# Substitutions in a nanobody designed against a Haladaptatus reactivase subunit

A methionine in a helix, about one turn from a pair of acidic residues, marks the site considered here. The target is a glycerol dehydratase reactivase beta/small subunit family protein, or possibly one domain of it, from an unclassified Haladaptatus. The binder is a nanobody (VHH). All structures and outcomes are computed rather than measured, and real binding may differ.

Target sequence: MSNTVPSLRPQILVYHHGGRCDVLDFVEYGIEEEGVPWQVERIPRDELLMVANMAAEDSRLGIGIAIGDGNPSRIVLQHERMPEEQPIFDLSSPTTTQARLLGANSARLAKRTPLKRIRE

Starting nanobody: EVQLVESGGGLVQPGGSLRLSCVGSGRTFENGRAGWYRQAPGQEPEFLARIYKNGFLRYADSVKGRFTISRDLAKSTVYLQMDYLKPEDTAVYYCNAKESKFSDEAWGQGTQVTVSS

Predicted complex (target, then binder):
């Protein structure tokens, strides 16, 4: 009989500050288009770099997204191997198009395929 | 090599309390994160609570307000205080930890908690 430890699901983690909003919806559409599993959880903290790093560290894929609905709104994509102060993307006042591209890029990181350009 | 040993499980009546302990080798908890999961037979593992290096705490909604994670760095121990236990809390409880950001996750062997009248 072998010892077993829990087997955790590999998922991109999306931590959002407020309620559901268009930015979150479009991030999810972008991830879904690329076919990588994800999970959304509400984490009502303003320190979005810290939240993105927490999400990346908590993810079995090493990929986290933090979404803030403040003024300005903000979205941060992080990988666990990046320095905490150097997220992969950090978008202020993102459009829904930018949010969708960031979502797609989170999944592309997991698949190791080329990232899409996100125009300002 | 990080080693984690859980203790404190057992049989308890509904409404009761238990405190689980997770003793880590050396200075396992000083610069990393630690947490608790549980798994009932035939179910996927469930995240319960985590304490991060900076002291920030997360709880699953299913246990928020009933369970409390804490740590004692001098004893190299992480605790899970479980109050108002329900039969649904019956499971094997595991602690896990990362000694640092780039360390592999370490897991304990688990401790059984059974909530039954």
């Amino acid at each position: 009989m072998s010892n077993t430890v829990p087997s955790l699901r590999p998922q991109i983690l999306v931590y959002h500050h407020g309620g559901r909003c268009d930015v979150l919806d479009f991030v999810e559409y972008g991830i879904e288009e690329e076919g990588v599993p994800w999970q959304v959880e509400r984490i009502p903290r303003d320190e979005l770099l810290m939240v993105a790093n927490m999400a990346a560290e908590d993810s079995r894929l090493g990929i986290g997204i933090a979404i803030g609905d403040g003024n300005p709104s903000r979205i941060v994509l992080q990988h666990e191997r990046m320095p905490e102060e150097q997220p992969i993307f950090d978008l202020s006042s993102p459009t829904t198009t930018q949010a969708r591209l960031l979502g797609a890029n989170s999944a592309r990181l997991a698949k190791r395929t080329p990232l899409k350009r996100i125009r300002e | 090599e990080v080693q984690l040993v859980e203790s404190g499980g057992g049989l308890v009546q509904p409404g009761g309390s238990l405190r689980l302990s997770c003793v880590g080798s050396g200075r396992t908890f000083e610069n990393g994160r630690a947490g608790w999961y549980r798994q009932a037979p035939g179910q996927e593992p469930e995240f319960l609570a985590r304490i991060y290096k900076n002291g920030f705490l997360r709880y699953a909604d299913s246990v928020k307000g009933r369970f409390t994670i804490s740590r004692d760095l001098a004893k190299s121990t992480v605790y899970l205080q479980m109050d108002y236990l329900k039969p649904e809390d019956t499971a094997v409880y595991y602690c896990n930890a990362k000694e640092s950001k780039f360390s592999d996750e370490a897991w304990g062997q688990g401790t059984q908690v059974t909530v039954s009248s």

Numbering is sequential along each chain, not by an antibody scheme. That methionine is target Met54, and its acidic neighbors are Glu57 and Asp58. The starting nanobody meets this helix with CDR1 and CDR2, reaches target Glu80, Arg81 and Met82 with CDR3, and lays its framework against the target's N-terminal loop. Every substitution is in the binder, and each design is compared with the baseline, the best design up to that point.

## 1. Lys98Arg

Against the baseline, the Lys98Arg variant ties on predicted affinity. In CDR3, arginine keeps the lysine's salt bridge with target Glu80 and adds a hydrogen bond to the backbone of Glu57. Either positive side chain appears to serve, and the baseline retains lysine.

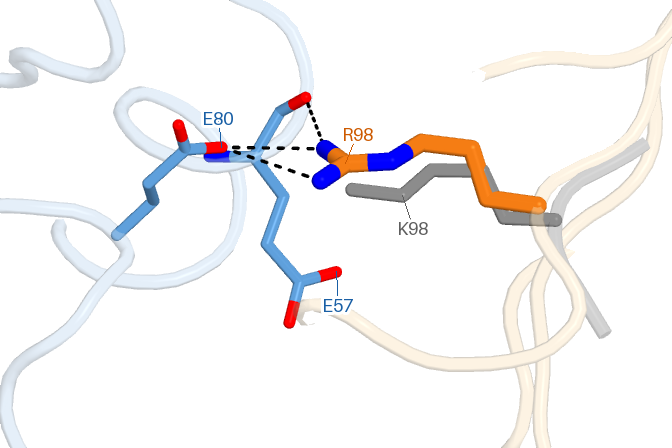
Lys98Arg beside target Glu57 and Glu80, with the old side chain gray, the new one orange and target residues blue. Each close-up shows one of several predicted models, with close polar atoms joined by dashes; some don't hold up in repeat predictions, and the text doesn't count them.

## 2. Tyr52Arg, Arg58Ser and Lys101Gln

With Tyr52Arg, Arg58Ser and Lys101Gln, the binder is predicted to bind more weakly than the baseline. In CDR2, Arg52 still lies against target Met54 and replaces the tyrosine's packing and hydrogen bond at Asp58 with a salt bridge. Ser58 loses the arginine's contacts with target Tyr15, Glu41, Ile43 and Asp58. In CDR3, Gln101 bonds to the backbone of target Glu80 instead of Met82. Binder Glu44 also loses its salt bridge with target Arg9. No single substitution can be blamed, and none is kept.

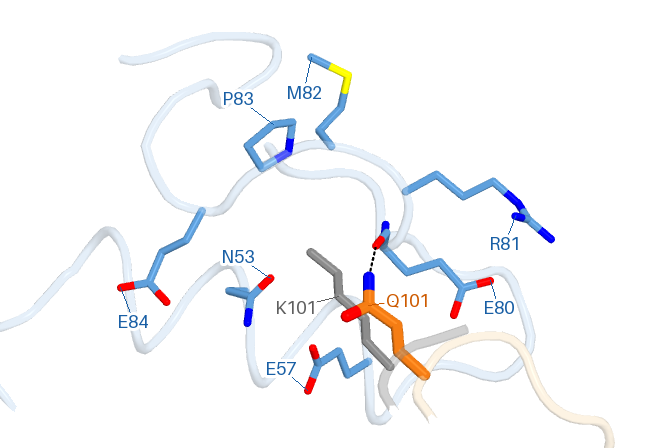
Lys101Gln with target Asn53, Glu57 and the stretch from Glu80 to Glu84.

## 3. Phe56Ser, Lys98Tyr and Glu105Ser

The Phe56Ser, Lys98Tyr and Glu105Ser variant is expected to bind far worse and is dropped. In the baseline, Phe56 of CDR2 rests on target Arg45 and Met54, while Lys98 and Glu105 of CDR3 pair with target Glu80 and Arg60. The variant cannot be placed reliably on the target. Removing hydrophobic bulk and complementary charges together may be too much.

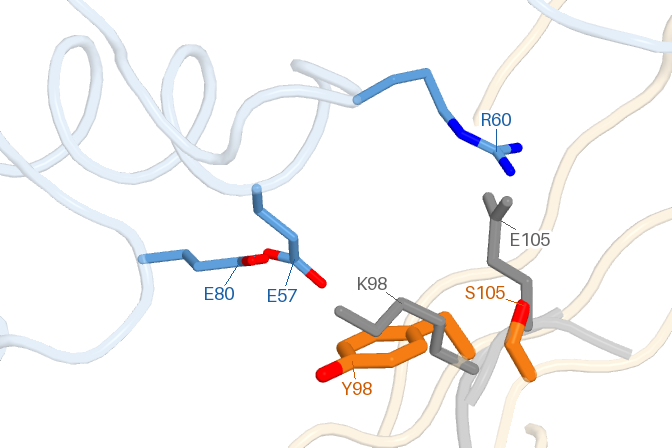
Lys98Tyr and Glu105Ser, overlaid on the baseline pose, near target Glu57, Arg60 and Glu80.

## 4. Phe102Leu

The Phe102Leu variant is predicted to associate with the target more readily than the baseline does. In CDR3, phenylalanine touches target Arg81, whereas leucine lies against both Glu80 and Arg81, perhaps fitting their aliphatic portions better here. Binder Lys98 trades its Glu80 salt bridge for a hydrogen bond to the backbone of target Glu57. This design becomes the baseline.

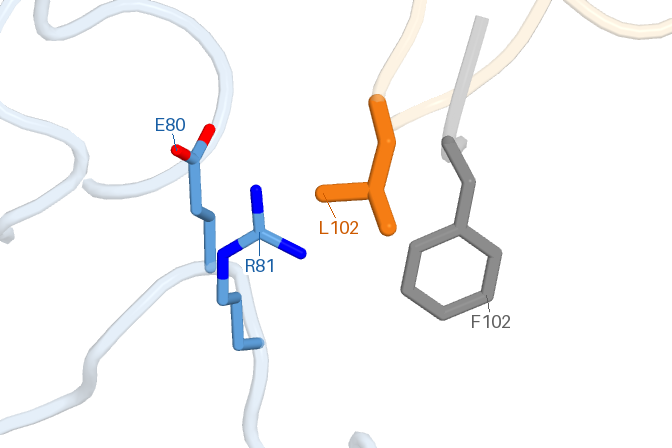
Phe102Leu beside target Glu80 and Arg81.

## 5. Tyr52Phe, Asn54Thr and Phe56Asn

Predicted binding with Tyr52Phe, Asn54Thr and Phe56Asn worsens greatly. These CDR2 substitutions remove the hydroxyl that bonds to target Asp58, replace an asparagine that grazes Met50, and put a polar group where a ring covered Arg45 and Met54. No dependable binding arrangement emerges, so their effects cannot be separated. The baseline stands.

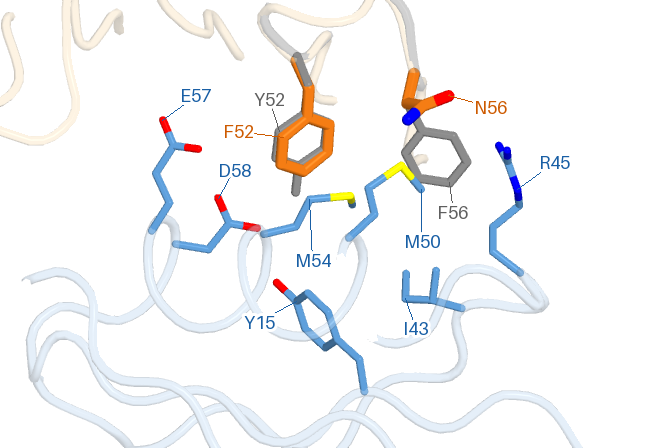
Tyr52Phe and Phe56Asn, overlaid on the baseline pose, near target Arg45, Met50, Met54 and Asp58.

## 6. Phe56Ile

When Phe56Ile is introduced into the baseline, predicted binding is left essentially unchanged. Isoleucine keeps the ring's contacts with target Arg45 and Met54 and also reaches Met50. This patch seems to accept a hydrophobic side chain whether or not it is aromatic. The baseline retains phenylalanine.

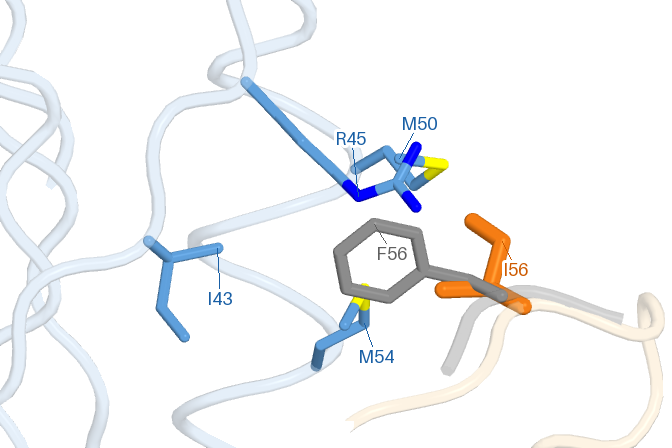
Phe56Ile among target Ile43, Arg45, Met50 and Met54.

## 7. Arg33Asn

Against the baseline, the Arg33Asn variant wins on predicted affinity. In CDR1, the arginine lies against target Glu57 and pairs with Asp58, while the shorter asparagine hydrogen-bonds to Glu57. Binder Lys98, Lys101 and Glu105 gain salt bridges with target Glu80, Glu57 and Arg60, respectively, though binder Arg58, Lys98 and Lys101 each give up other contacts. A smaller, neutral residue may relieve crowding among the binder's positive charges. Asn33 joins the baseline.

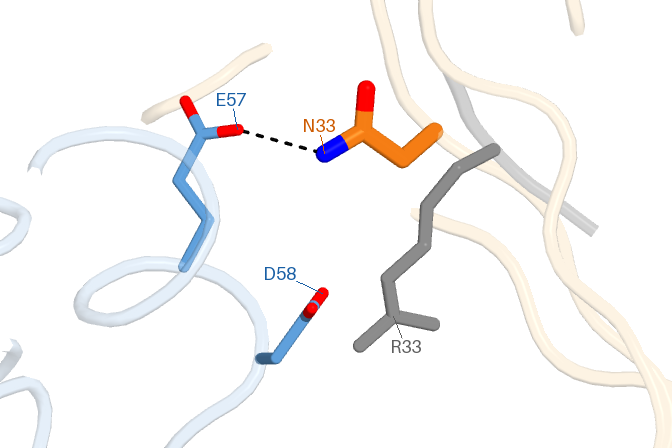
Arg33Asn beside target Glu57 and Asp58.

## 8. Ala34Ser, Phe56Ile and Arg58Lys

With Ala34Ser, Phe56Ile and Arg58Lys, the binder is predicted to bind more strongly than the baseline. Position 34, in CDR1, makes no lasting target contact as either residue. Ile56 covers target Arg45 and Met50, rather than Arg45 and Met54. Lys58 keeps the salt bridge with target Glu41 and settles against Ile43, giving up the arginine's bonds to Tyr15 and Asp58. Phe56Ile alone was neutral in an earlier background, but the source of this gain is unresolved. All three are carried forward.

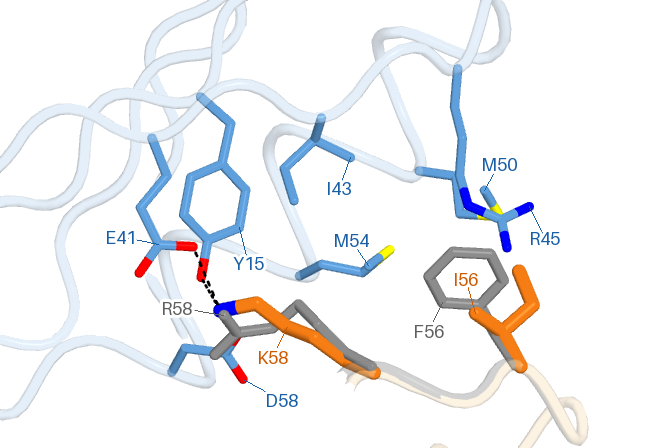
Arg58Lys and Phe56Ile with target Tyr15, Glu41, Ile43, Arg45, Met50, Met54 and Asp58.

## 9. Leu102Thr

The Leu102Thr variant brings neither gain nor loss in predicted binding. Threonine gives up the leucine's packing on target Arg81 and only brushes Glu80. Binder Lys98 gains a hydrogen bond to the backbone of target Glu57, while Lys101 loses its bond to that of Glu80. Packing on Arg81 thus appears dispensable in this background. Leucine stays.

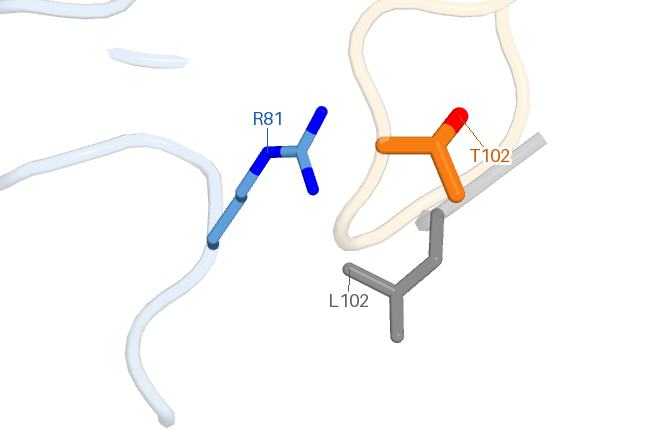
Leu102Thr beside target Arg81.

## 10. Ile56Ser

The Ile56Ser variant is predicted to associate with the target less readily than the baseline does. Serine scarcely reaches target Arg45 and Met50, which isoleucine covers. The backbone of binder Leu57 gains a hydrogen bond to Arg45, and binder Lys58 meets target Tyr15, but these apparently do not replace the lost hydrophobic contact. Isoleucine stays.

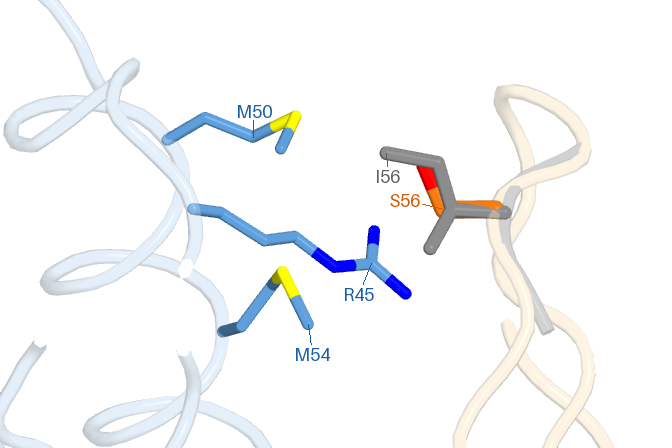
Ile56Ser near target Arg45, Met50 and Met54.

## 11. Asn33Arg, Tyr52Ile and Leu102Asp

Computed binding with Asn33Arg, Tyr52Ile and Leu102Asp worsens sharply. The baseline residues bond to target Glu57, cover Met54 and Asp58, and rest on Arg81, respectively. The variant has no trustworthy placement on the target. It restores a previously less favorable arginine, removes the tyrosine ring and hydroxyl, and puts an acid near target Glu80, any of which could contribute. None is kept.

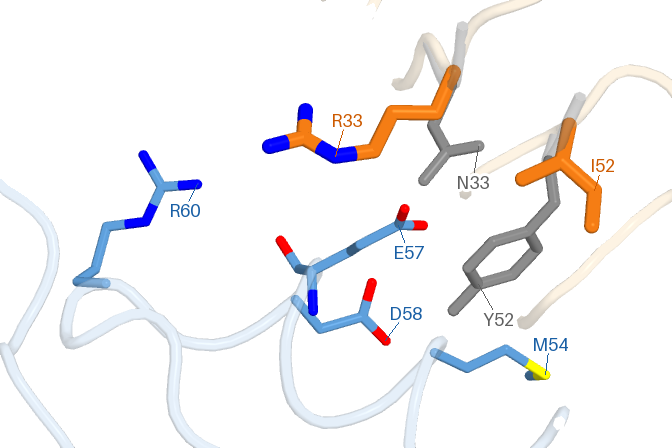
Tyr52Ile and Asn33Arg, overlaid on the baseline pose, near target Met54, Glu57, Asp58 and Arg60.

## 12. Tyr52Arg

When Tyr52Arg alone is introduced into the baseline, predicted binding is weakened. Arginine still touches target Met54 and forms salt bridges with Glu57 and Asp58, but loses the ring's packing on Asp58. Binder Lys101 also loses its bond to the backbone of target Glu80. A rigid ring with a hydroxyl seems to suit this helix better than a flexible charge, even a complementary one. Tyrosine stays.

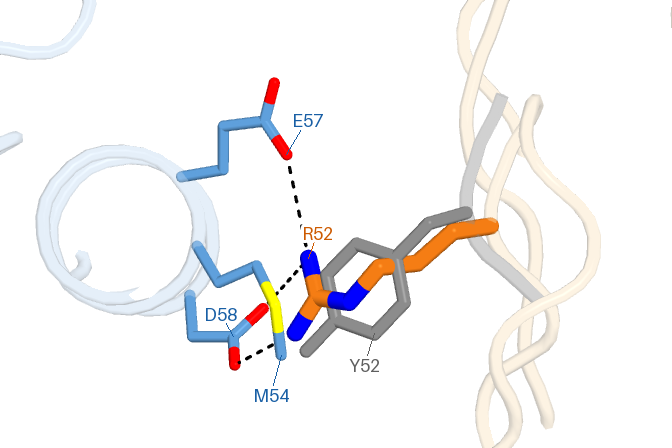
Tyr52Arg beside target Met54, Glu57 and Asp58.

## 13. Leu102Phe

Against the baseline, the Leu102Phe variant ties on predicted affinity. Both side chains rest on target Arg81. The advantage of leucine in design 4 does not recur, perhaps because it no longer touches Glu80 in this background. The baseline keeps leucine.

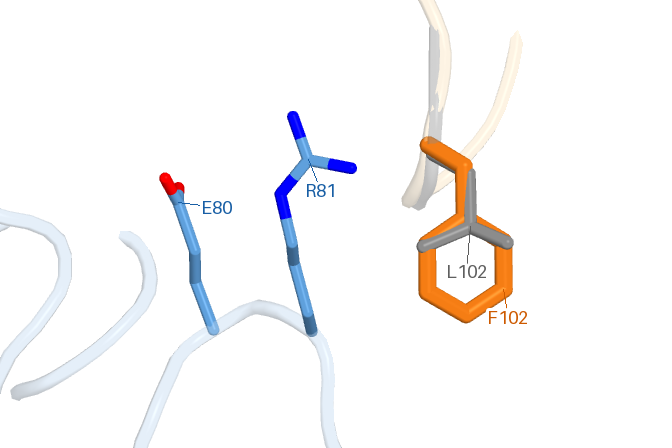
Leu102Phe beside target Glu80 and Arg81.

## 14. Tyr52Pro

With Tyr52Pro, the binder is expected to bind far more weakly than the baseline. Proline makes no persistent target contact, forfeiting the packing on target Met54 and Asp58 and the hydrogen bond to Asp58. Its constrained backbone may also distort CDR2. The substitution is discarded.

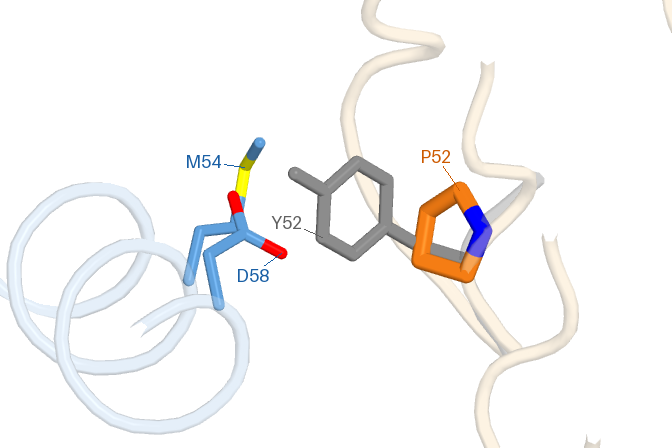
Tyr52Pro near target Met54 and Asp58.

## 15. Lys101Ala

The Lys101Ala variant is predicted to bind worse and is dropped. The lysine pairs with target Glu57 and hydrogen-bonds to Asn53 and the backbone of Glu80 and Met82. Alanine merely rests against Glu80, and binder Leu102 loses contact with target Arg81. The long, charged side chain probably ties CDR3 to both the helix and the neighboring loop.

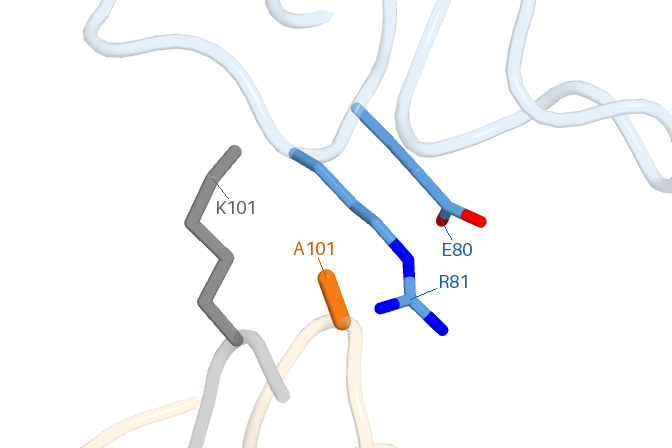
Lys101Ala near target Glu80 and Arg81, with the baseline binder overlaid on the variant's pose.

## 16. Ile56Val

The Ile56Val variant is predicted to associate with the target about as readily as the baseline does. Valine keeps contact with target Arg45 and Met50 and also meets Met54, while binder Lys101 loses its bond to the backbone of target Met82. A smaller branched hydrophobe appears sufficient where serine is not. Isoleucine remains in the baseline.

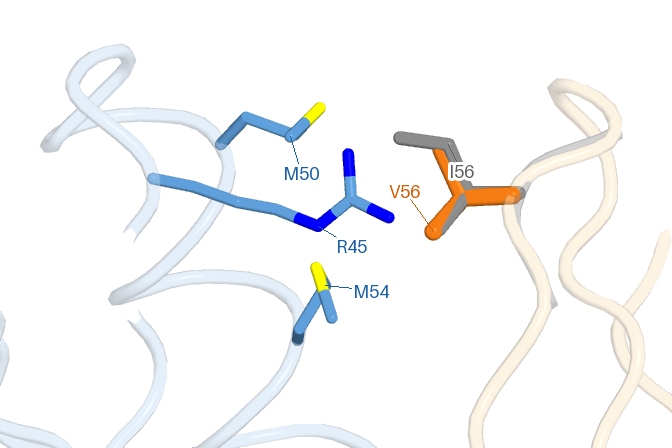
Ile56Val among target Arg45, Met50 and Met54.

## 17. Asn33Arg, Ile56Phe and Leu102Ser

Predicted binding with Asn33Arg, Ile56Phe and Leu102Ser worsens substantially. Arg33 bonds to the backbone of target Glu57 and pairs with Asp58, Phe56 shifts from Met50 to Met54 while keeping Arg45, and Ser102 leaves Arg81 and only skims Glu80. Binder Tyr94 gains contact with target Thr4, and Lys101 meets Arg81 but loses its bond to the Glu80 backbone. The contacts do not explain so large a decline, although its direction agrees with design 7. None is kept.

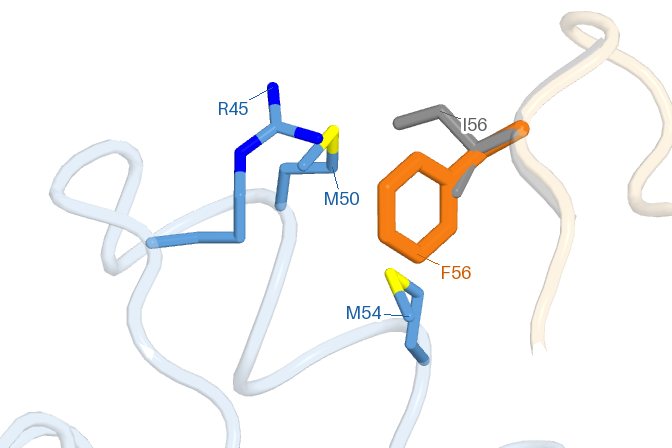
Ile56Phe among target Arg45, Met50 and Met54.

## 18. Asn54Leu

When Asn54Leu is introduced into the baseline, predicted binding is weakened. This CDR2 asparagine only grazes target Met50, and leucine makes no stable contact. So small a contact change does not account for the result; asparagine may instead support the loop's shape. It is retained.

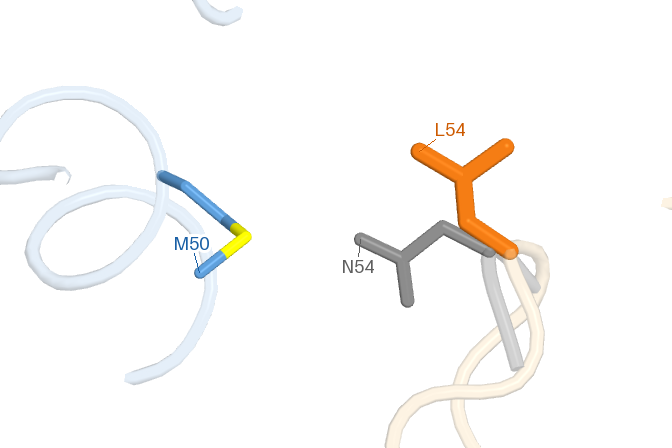
Asn54Leu near target Met50.

## The resulting design and what the target favors

The best design overall is design 8, which differs from the start by Arg33Asn, Ala34Ser, Phe56Ile, Arg58Lys and Phe102Leu. It is predicted to bind far better than the starting nanobody, with a confidently modelled interface.

Final nanobody: EVQLVESGGGLVQPGGSLRLSCVGSGRTFENGNSGWYRQAPGQEPEFLARIYKNGILKYADSVKGRFTISRDLAKSTVYLQMDYLKPEDTAVYYCNAKESKLSDEAWGQGTQVTVSS

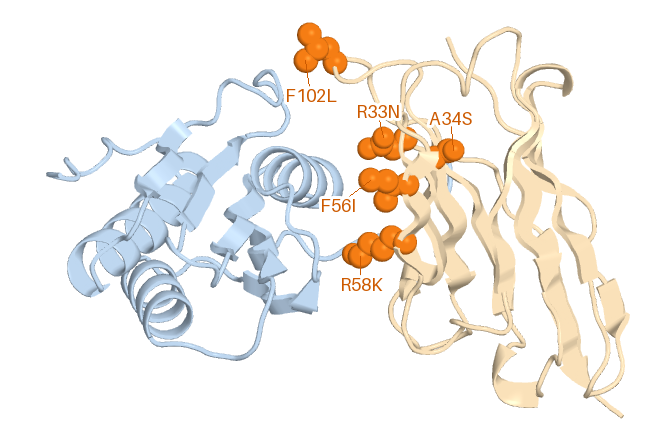
The final complex, with the target pale blue, the binder pale orange and side chains that differ from the start as orange spheres.

The predictions favor a tyrosine at binder position 52, covering target Met54 and bonding to Asp58, and a hydrophobic residue at 56, over target Arg45 and the nearby methionines. Phenylalanine, isoleucine and valine all serve there. They also favor lysine at 101, linking target Asn53 and Glu57 to the backbone of Glu80 and Met82, and asparagine over arginine at 33. Position 102 is more permissive, accepting leucine, phenylalanine or threonine in the final background.

Around this core, binder Arg50, Lys58, Lys98 and Glu105 pair with target Asp58, Glu41, Glu80 and Arg60, respectively, and arginine also serves at 98. Framework residues Tyr37, Pro45, Tyr94 and Trp107 pack against target Val5 to Leu8. The individual contributions of these peripheral contacts remain untested.

The predictions disfavor arginine or proline at 52, serine at 56, alanine at 101 and leucine at 54. Although the target's helix is acidic, they favor a well-placed lysine alongside neutral hydrogen-bonding residues over simply adding positive charge.